# Mutational analysis of a nanobody interface

The target was the DUF86 domain-containing protein of *Massilia glaciei*.

Target sequence: METMITDPDTAKKINALLLEVSRLLDASAGIMAESACSASEKSNYISVVGQLLSIIGLDALNEIYKMHPHLLPDGYYLPGAGQE

Starting nanobody, numbered sequentially along the chain: QVQLQESGGGLVQAGGSLRLSCAASGHTFSVRTMGWFRQAPGKEREFVGAIILASDATSYADSVKDRFTISRDNAKNTVYLEMNNLKPEDTAVYYCAARPSAAMITPKEEEYNYWGQGTQVTVSS

Backbone model:
């Protein structure tokens, strides 16, 4: 795969922002899970959040951590390395 | 409210295999990652591994990597821990845990909101 971000300071800043975006997306799924919405609506929305988090994790964060492994939070792993 | 119930624990000889199950019930829309922890006598509870339910993506602690496998059933409310090539040091109470986040797998127990009561696994030499 092509190197996404080689500059360490840039990688650090973007990593922090992507982790925060991931937290916000999770929060929105939590709102839906606790809502009065139908089971079908909950399932559909939470599935969309899952897809967004997979793209962020596998296509952006995982690529950052390959170049800058020290930015990965202690003990955390991104799931299933995609080979694309 | 989410309830988690582990099953499948027991006594097994070293080198053997065992499969644990964890069933989630209640408000399962809040169950987005399910994981396994264990606590050996006199030790801190430690992360074993977890699975993100939306993607089936998994991660494992180094001590169990390549020996343990986490999977789930088609209903998406039950996960399994398949333990192979068991060693006496795997002896512990195994806990199922769940969290409402699918962002990253975390080994930090304080990030898991729901816990089972635990099931004993004893590996004899």
């Amino acid at each position: 795969m092509e190197t996404m971000i080689t500059d360490p300071d840039t990688a650090k800043k973007i990593n922090a922002l992507l982790l925060e975006v991931s937290r916000l997306l999770d929060a929105s799924a939590g709102i839906m899970a606790e809502s009065a919405c139908s089971a079908s609506e909950k399932s559909n929305y939470i599935s969309v959040v899952g897809q967004l988090l997979s793209i962020i994790g596998l296509d952006a964060l995982n690529e950052i951590y390959k170049m800058h492994p020290h930015l990965l939070p202690d003990g955390y792993y991104l799931p299933g390395a995609g080979q694309e | 409210q989410v309830q988690l119930q582990e099953s499948g624990g027991g006594l097994v000889q070293a080198g053997g295999s065992l499969r644990l199950s964890c069933a989630a019930s209640g408000h399962t829309f809040s169950v987005r990652t399910m994981g396994w922890f264990r606590q050996a006598p006199g030790k801190e509870r430690e992360f074993v591994g977890a699975i993100i339910l939306a993607s089936d993506a998994t991660s494992y602690a180094d001590s169990v990597k390549d020996r343990f496998t986490i999977s789930r059933d088609n209903a998406k409310n039950t996960v399994y821990l398949e333990m192979n090539n068991l060693k006496p040091e795997d002896t512990a109470v195994y806990y199922c845990a769940a969290r409402p986040s699918a962002a990253m797998i975390t080994p930090k127990e304080e990030e898991y909101n729901y816990w089972g009561q635990g099931t004993q696994v004893t590996v004899s030499s």

All structures and binding outcomes described here were computed, and none was measured experimentally.

## CDR1 and CDR3 around target Asp26

The first variant placed lysine in place of the binder's Pro100 and phenylalanine in place of Ala103. In a word, predicted binding was better. Ala103 had made a backbone hydrogen bond to target Asp26, whereas Phe103 lay against target Leu19, Ser22, Arg23 and Tyr76, plausibly burying more surface. Lys100 only grazed target Glu34. This variant became the template, the best design so far and the basis for further mutation.

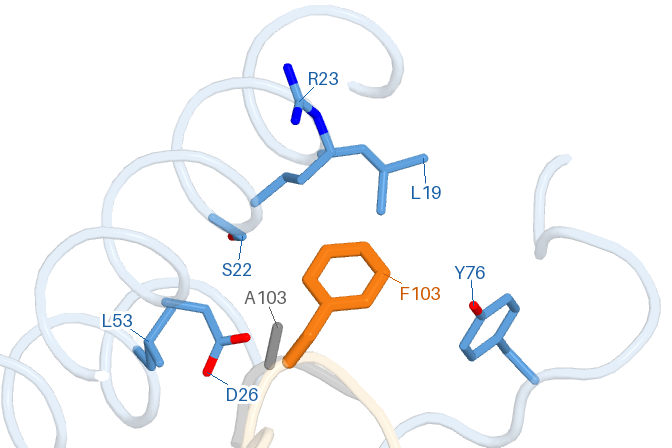
Phenylalanine (orange) in place of Ala103 (gray), among target Leu19, Ser22, Arg23 and Tyr76 (blue). Only one of the repeated predictions is pictured each time, with dashes for its possible hydrogen bonds; the description keeps to bonds found in a majority of the models.

The mutant with tryptophan in place of Ser30 and arginine in place of Phe103 was expected to bind much as the template did. Trp30 reached target Gly30, Ala33 and Glu34, while Arg103 exchanged target Leu19 and Tyr76 for a salt bridge with Asp26. Gains and losses may have cancelled, and neither mutation was kept.

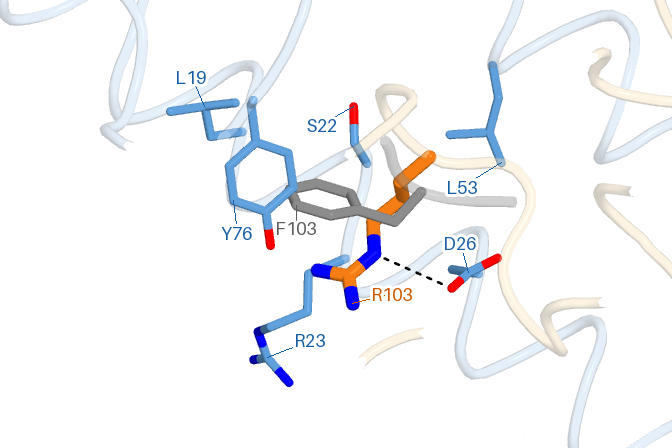
Arginine in place of Phe103, near target Ser22, Arg23 and Asp26.

When serine was introduced in place of Phe29 and phenylalanine in place of Arg32, predicted binding weakened. Phe29 had rested on target Ala39, Lys42 and Ser43, and Arg32 had formed a salt bridge with target Asp26. The variant could not be positioned reliably, leaving its contacts unknown.

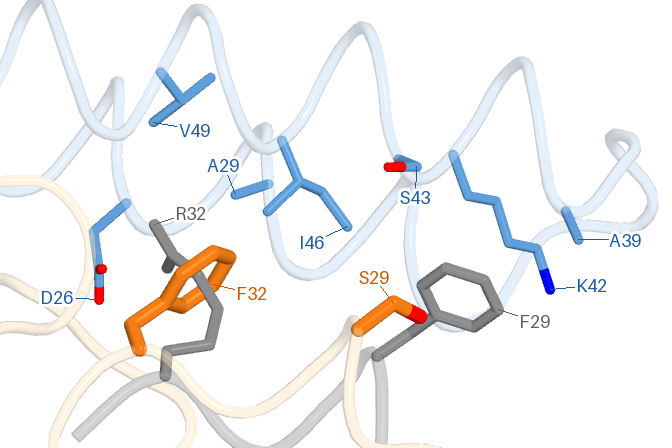
Phenylalanine in place of Arg32 and serine in place of Phe29, with target Asp26, Lys42 and Ile46.

The binder with aspartate in place of Ser30 and leucine in place of Thr58 was predicted to bind about as avidly as the template, which was retained. Leu58 kept the backbone hydrogen bond to target Gly80 and added contact with Gly82. Asp30, however, put a negative charge beside target Glu34, perhaps offsetting that gain.

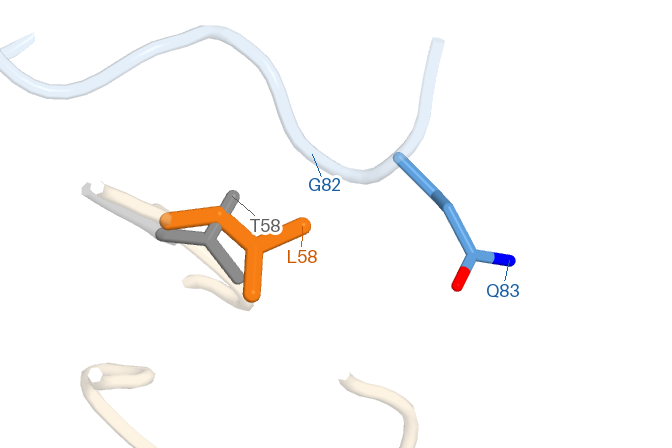
Leucine in place of Thr58, beside target Gly82 and Gln83.

## The helical face around target Ile46

For leucine in place of Arg32 with methionine in place of Ala102, the prediction was, in a word, better. Leu32 gave up the salt bridge to target Asp26 and met Ile46. Met102 preserved the backbone bond to target Asp26 while extending over Val49, Gly50 and Leu53. This largely nonpolar patch apparently suited aliphatic side chains, and both mutations were carried forward.

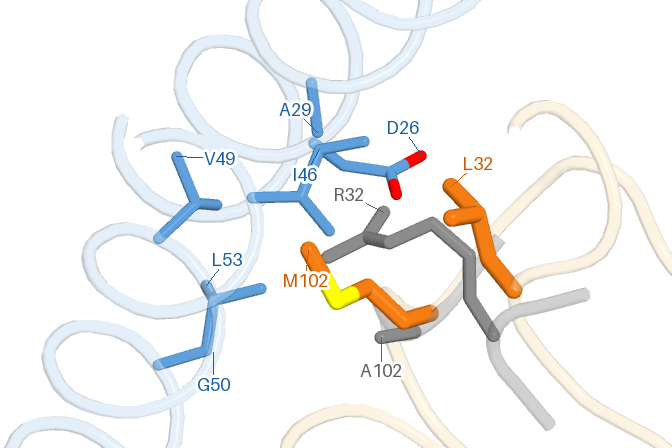
Methionine in place of Ala102 and leucine in place of Arg32, with target Ile46, Val49, Gly50 and Leu53.

The mutant carrying serine in place of Phe29 and alanine in place of Phe103 was expected to bind less avidly than the template. Ser29 traded aromatic packing for a hydrogen bond to the backbone of target Ala33, and Ala103 fell short of target Leu19, Arg23 and Tyr76. Removing either ring could have contributed.

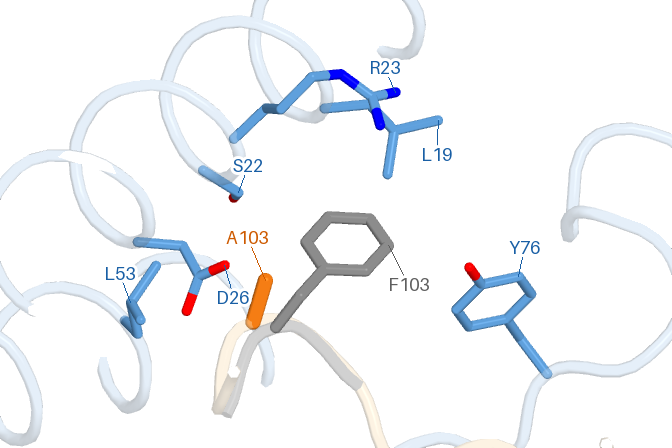
Alanine in place of Phe103, facing target Leu19, Ser22, Asp26 and Tyr76.

When glycine was introduced in place of Ser30 and proline in place of Arg99, predicted binding fell sharply. Neither original residue had much contact with the target, and no reliable arrangement emerged to explain the loss. Flexible glycine or rigid proline may have disturbed the binder's loops.

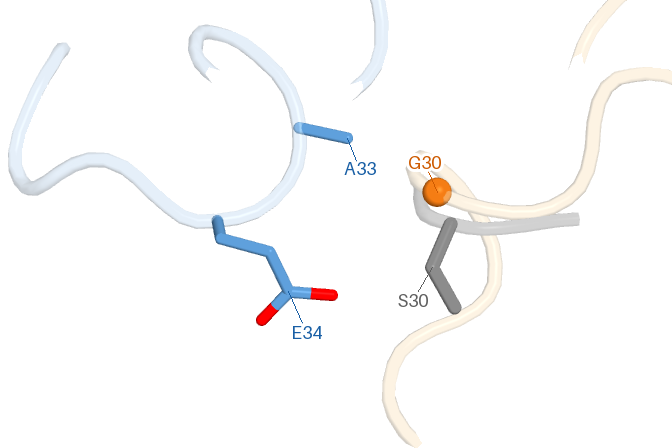
Glycine in place of Ser30, overlaid on the template's pose near target Ala33 and Glu34.

## The target loop around Gly75

The binder with leucine in place of Thr106 and valine in place of Glu111 was predicted to bind less avidly. Leu106 still touched target Tyr76 but, lacking a hydroxyl, lost the hydrogen bond to the Gly75 backbone. That seemed the likelier cause, since binder position 111 had no persistent target contact in either model.

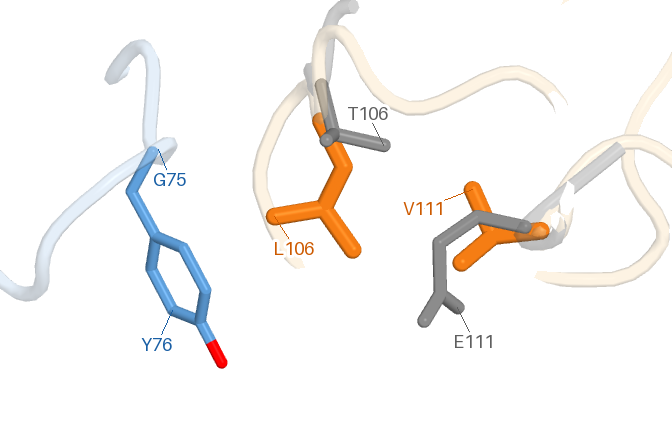
Leucine in place of Thr106 and valine in place of Glu111, with target Gly75 and Tyr76.

Threonine in place of Ser55 with serine in place of Pro107 could be summed up as a predicted improvement. Pro107 had leaned on target Tyr77, whereas Ser107 hydrogen-bonded to target Gly75 through both backbone and side chain. Serine offers amide and hydroxyl donors that proline lacks, which may suit an exposed loop backbone. Thr55 settled more firmly against target Gly50, and both mutations entered the template.

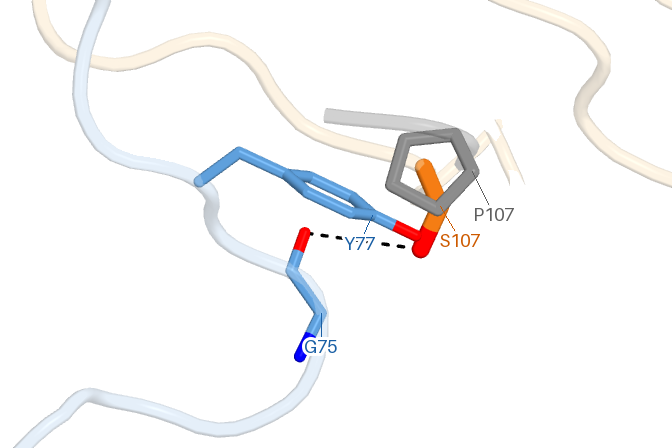
Serine in place of Pro107, beside target Gly75 and Tyr77.

The mutant with alanine in place of Met102 and proline in place of Ser107 was expected to bind far less avidly. These reversions removed methionine's packing on target Ile46, Val49, Gly50 and Leu53 and serine's bonds to target Gly75. Their separate costs could not be resolved.

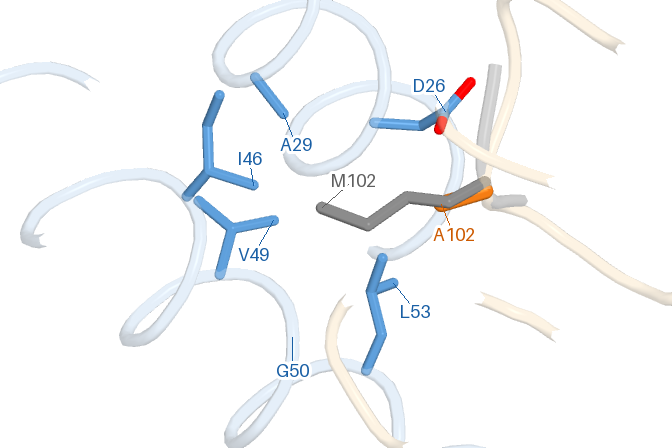
Alanine in place of Met102, opposite target Ile46, Val49, Gly50 and Leu53.

## The flanks near target Lys42 and Tyr77

When isoleucine was introduced in place of His27 and phenylalanine in place of Ile105, modelled binding weakened. Phe105 spread beyond target Tyr77 onto Leu78 and Pro79, but Ile27 lost histidine's hydrogen bonds to target Ala33 and Glu34. The binder's Phe29 and Leu32 also lost packing, suggesting that rearrangement of CDR1 outweighed any gain.

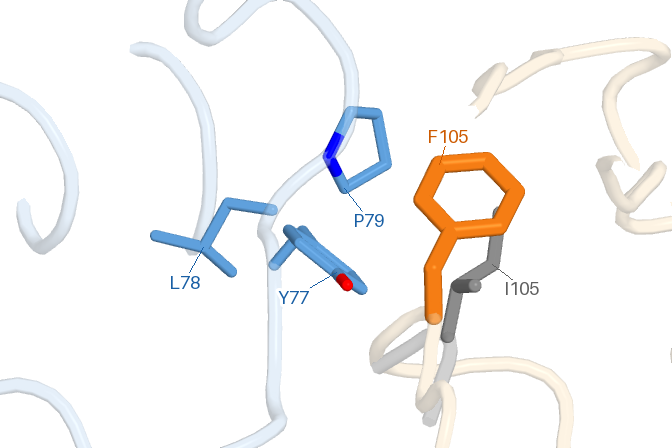
Phenylalanine in place of Ile105, along target Tyr77, Leu78 and Pro79.

The binder with glutamate in place of Phe29 and tyrosine in place of Thr55 was predicted to bind about as avidly as the template, and was not adopted. Glu29 left target Ala39 and Ser43 but formed a salt bridge with Lys42, while Tyr55 added target Leu53 and Ser54. A ring at binder position 29 thus appeared replaceable when other contacts compensated.

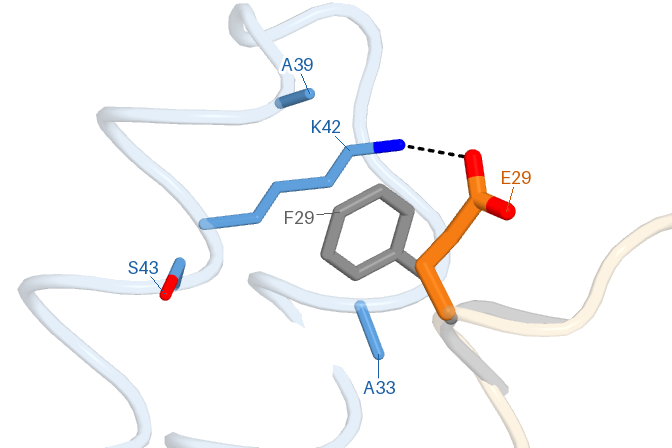
Glutamate in place of Phe29, near target Ala39, Lys42 and Ser43.

## The centre of CDR3

For lysine in place of Ser101 with tyrosine in place of Phe103, the predicted effect was, in a word, neutral. Lys101 touched target Asp26 without a salt bridge or serine's hydrogen bond. Tyr103 gained target Leu53 but lost Leu19 and Tyr76. The template was unchanged.

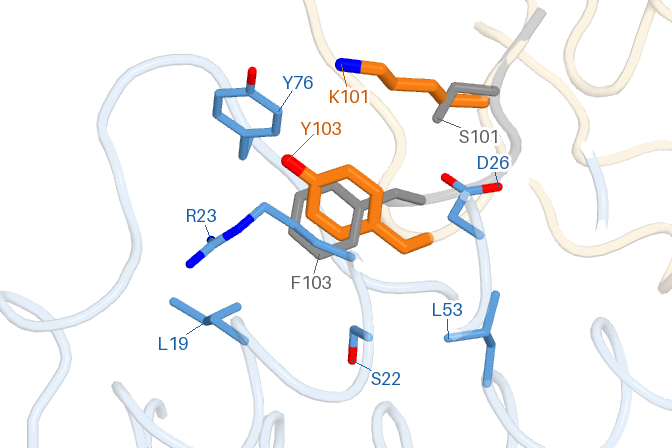
Tyrosine in place of Phe103 and lysine in place of Ser101, with target Arg23, Asp26 and Leu53.

The mutant with isoleucine in place of Leu32 and valine in place of Ile105 was expected to bind far less avidly. The new residues kept their respective partners, target Ile46 and Tyr77, although the binder's Met102 slipped off target Ile46 and Gly50. The contacts did not fully explain so large a loss.

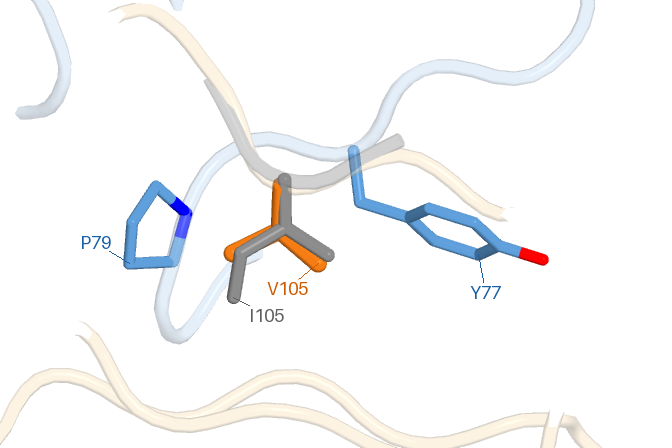
Valine in place of Ile105, beside target Tyr77 and Pro79.

When tryptophan was introduced in place of Phe103 and valine in place of Thr106, computed binding weakened greatly. Trp103 met the same target residues as phenylalanine. Val106, similar to threonine in shape, lost the hydrogen bond to target Gly75, as leucine had. This again implicated the hydroxyl, although tryptophan's bulk may also have mattered.

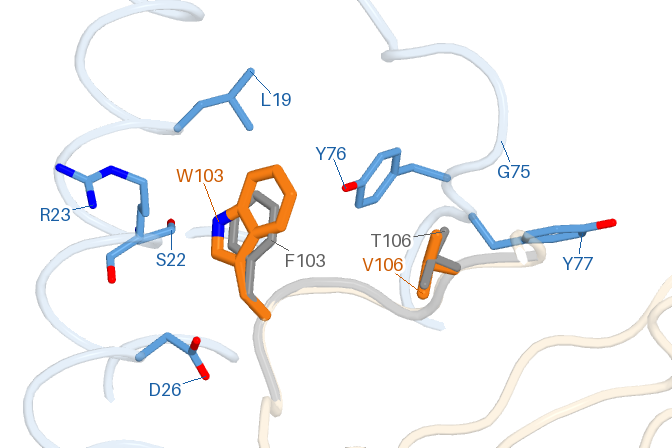
Tryptophan in place of Phe103 and valine in place of Thr106, with target Arg23, Gly75 and Tyr76.

## CDR2 and the neighbouring helix

The binder with serine in place of Thr58 and tyrosine in place of Met102 was predicted to bind far less avidly. Tyr102 kept methionine's partners, adding target Ala29 and a hydrogen bond to the Ile46 backbone, but Ser58 lost the bonds to target Gly80 and Gln83. The binder's Leu32 also left target Ile46, possibly crowded by the ring.

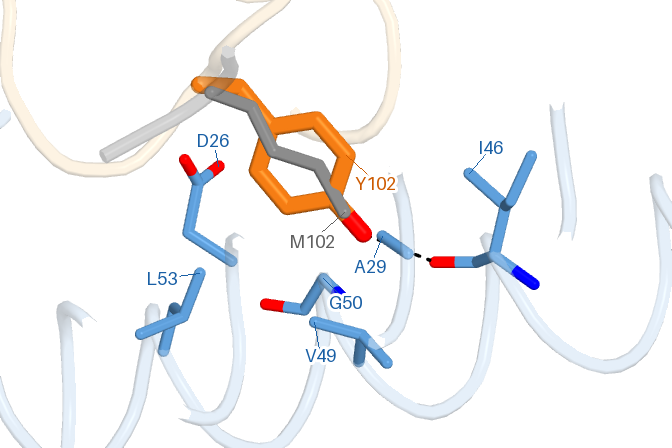
Tyrosine in place of Met102, among target Ala29, Ile46, Val49 and Leu53.

Proline in place of Thr55 with alanine in place of Met102 gave, in short, far worse predicted binding. Binder residue 55 shifted from target Gly50 to Ser54, and Ala102 retained only the backbone bond to target Asp26. Every variant that removed Met102 had now fared far worse, suggesting its importance, although each carried a second mutation.

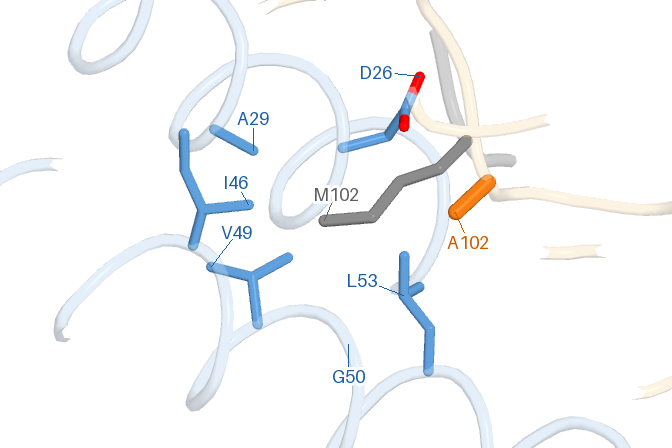
Alanine in place of Met102, with target Asp26, Ile46, Val49 and Leu53.

The mutant with serine in place of Phe29 and isoleucine in place of Ala57 was expected to bind more avidly, and became the template. Ser29 replaced packing with hydrogen bonds to target Lys42 and the Ala33 backbone. Ile57 kept target Pro79 and also reached Ser54, while the binder's Ser59 and Tyr60 gained bonds to the backbone of target Gly80 and Ala81. Since Ser29 had appeared in two poorer variants, Ile57 was the likelier contributor, though it was never tested alone.

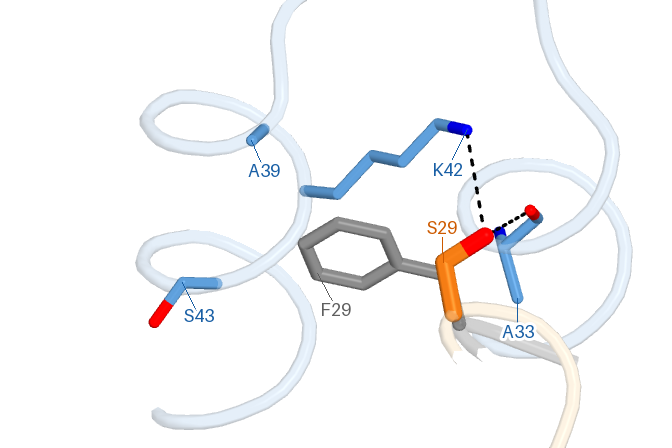
Serine in place of Phe29, near target Ala33 and Lys42.

## The whole interface

This variant was the best overall, with a confidently modelled interface and far better predicted binding than the starting nanobody. It carried Ser29, Leu32, Thr55, Ile57, Lys100, Met102, Phe103 and Ser107.

Final sequence: QVQLQESGGGLVQAGGSLRLSCAASGHTSSVLTMGWFRQAPGKEREFVGAIILATDITSYADSVKDRFTISRDNAKNTVYLEMNNLKPEDTAVYYCAARKSMFMITSKEEEYNYWGQGTQVTVSS

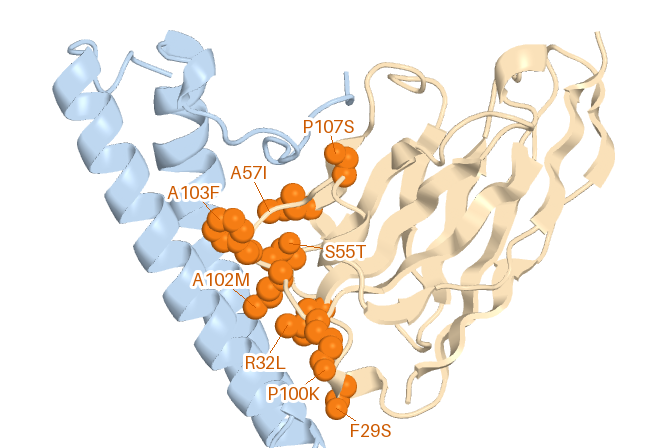
The final complex, with the target pale blue, the binder pale orange and the mutated side chains as orange spheres.

Against the target's helices, the predictions favored hydrophobic binder side chains: a flexible methionine at 102 and leucine at 32 for the patch around target Ile46, and phenylalanine at 103 between target Leu19, Arg23 and Tyr76. Alongside these, the binder's Ser101 hydrogen-bonded to target Asp26, and its Lys100 paired with target Glu34.

Along the target's loop, they favored hydrogen bonds to the backbone, made by small hydroxyl-bearing residues at binder positions 58, 106 and 107, supported by isoleucines at 57 and 105. Positions 29 and 30 appeared more tolerant. Subject to the pairing of all mutations, the predictions argued against alanine or tyrosine at 102, alanine or tryptophan at 103, nonpolar residues at 106 and proline at 99, and against even conservative changes made together at 32 and 105.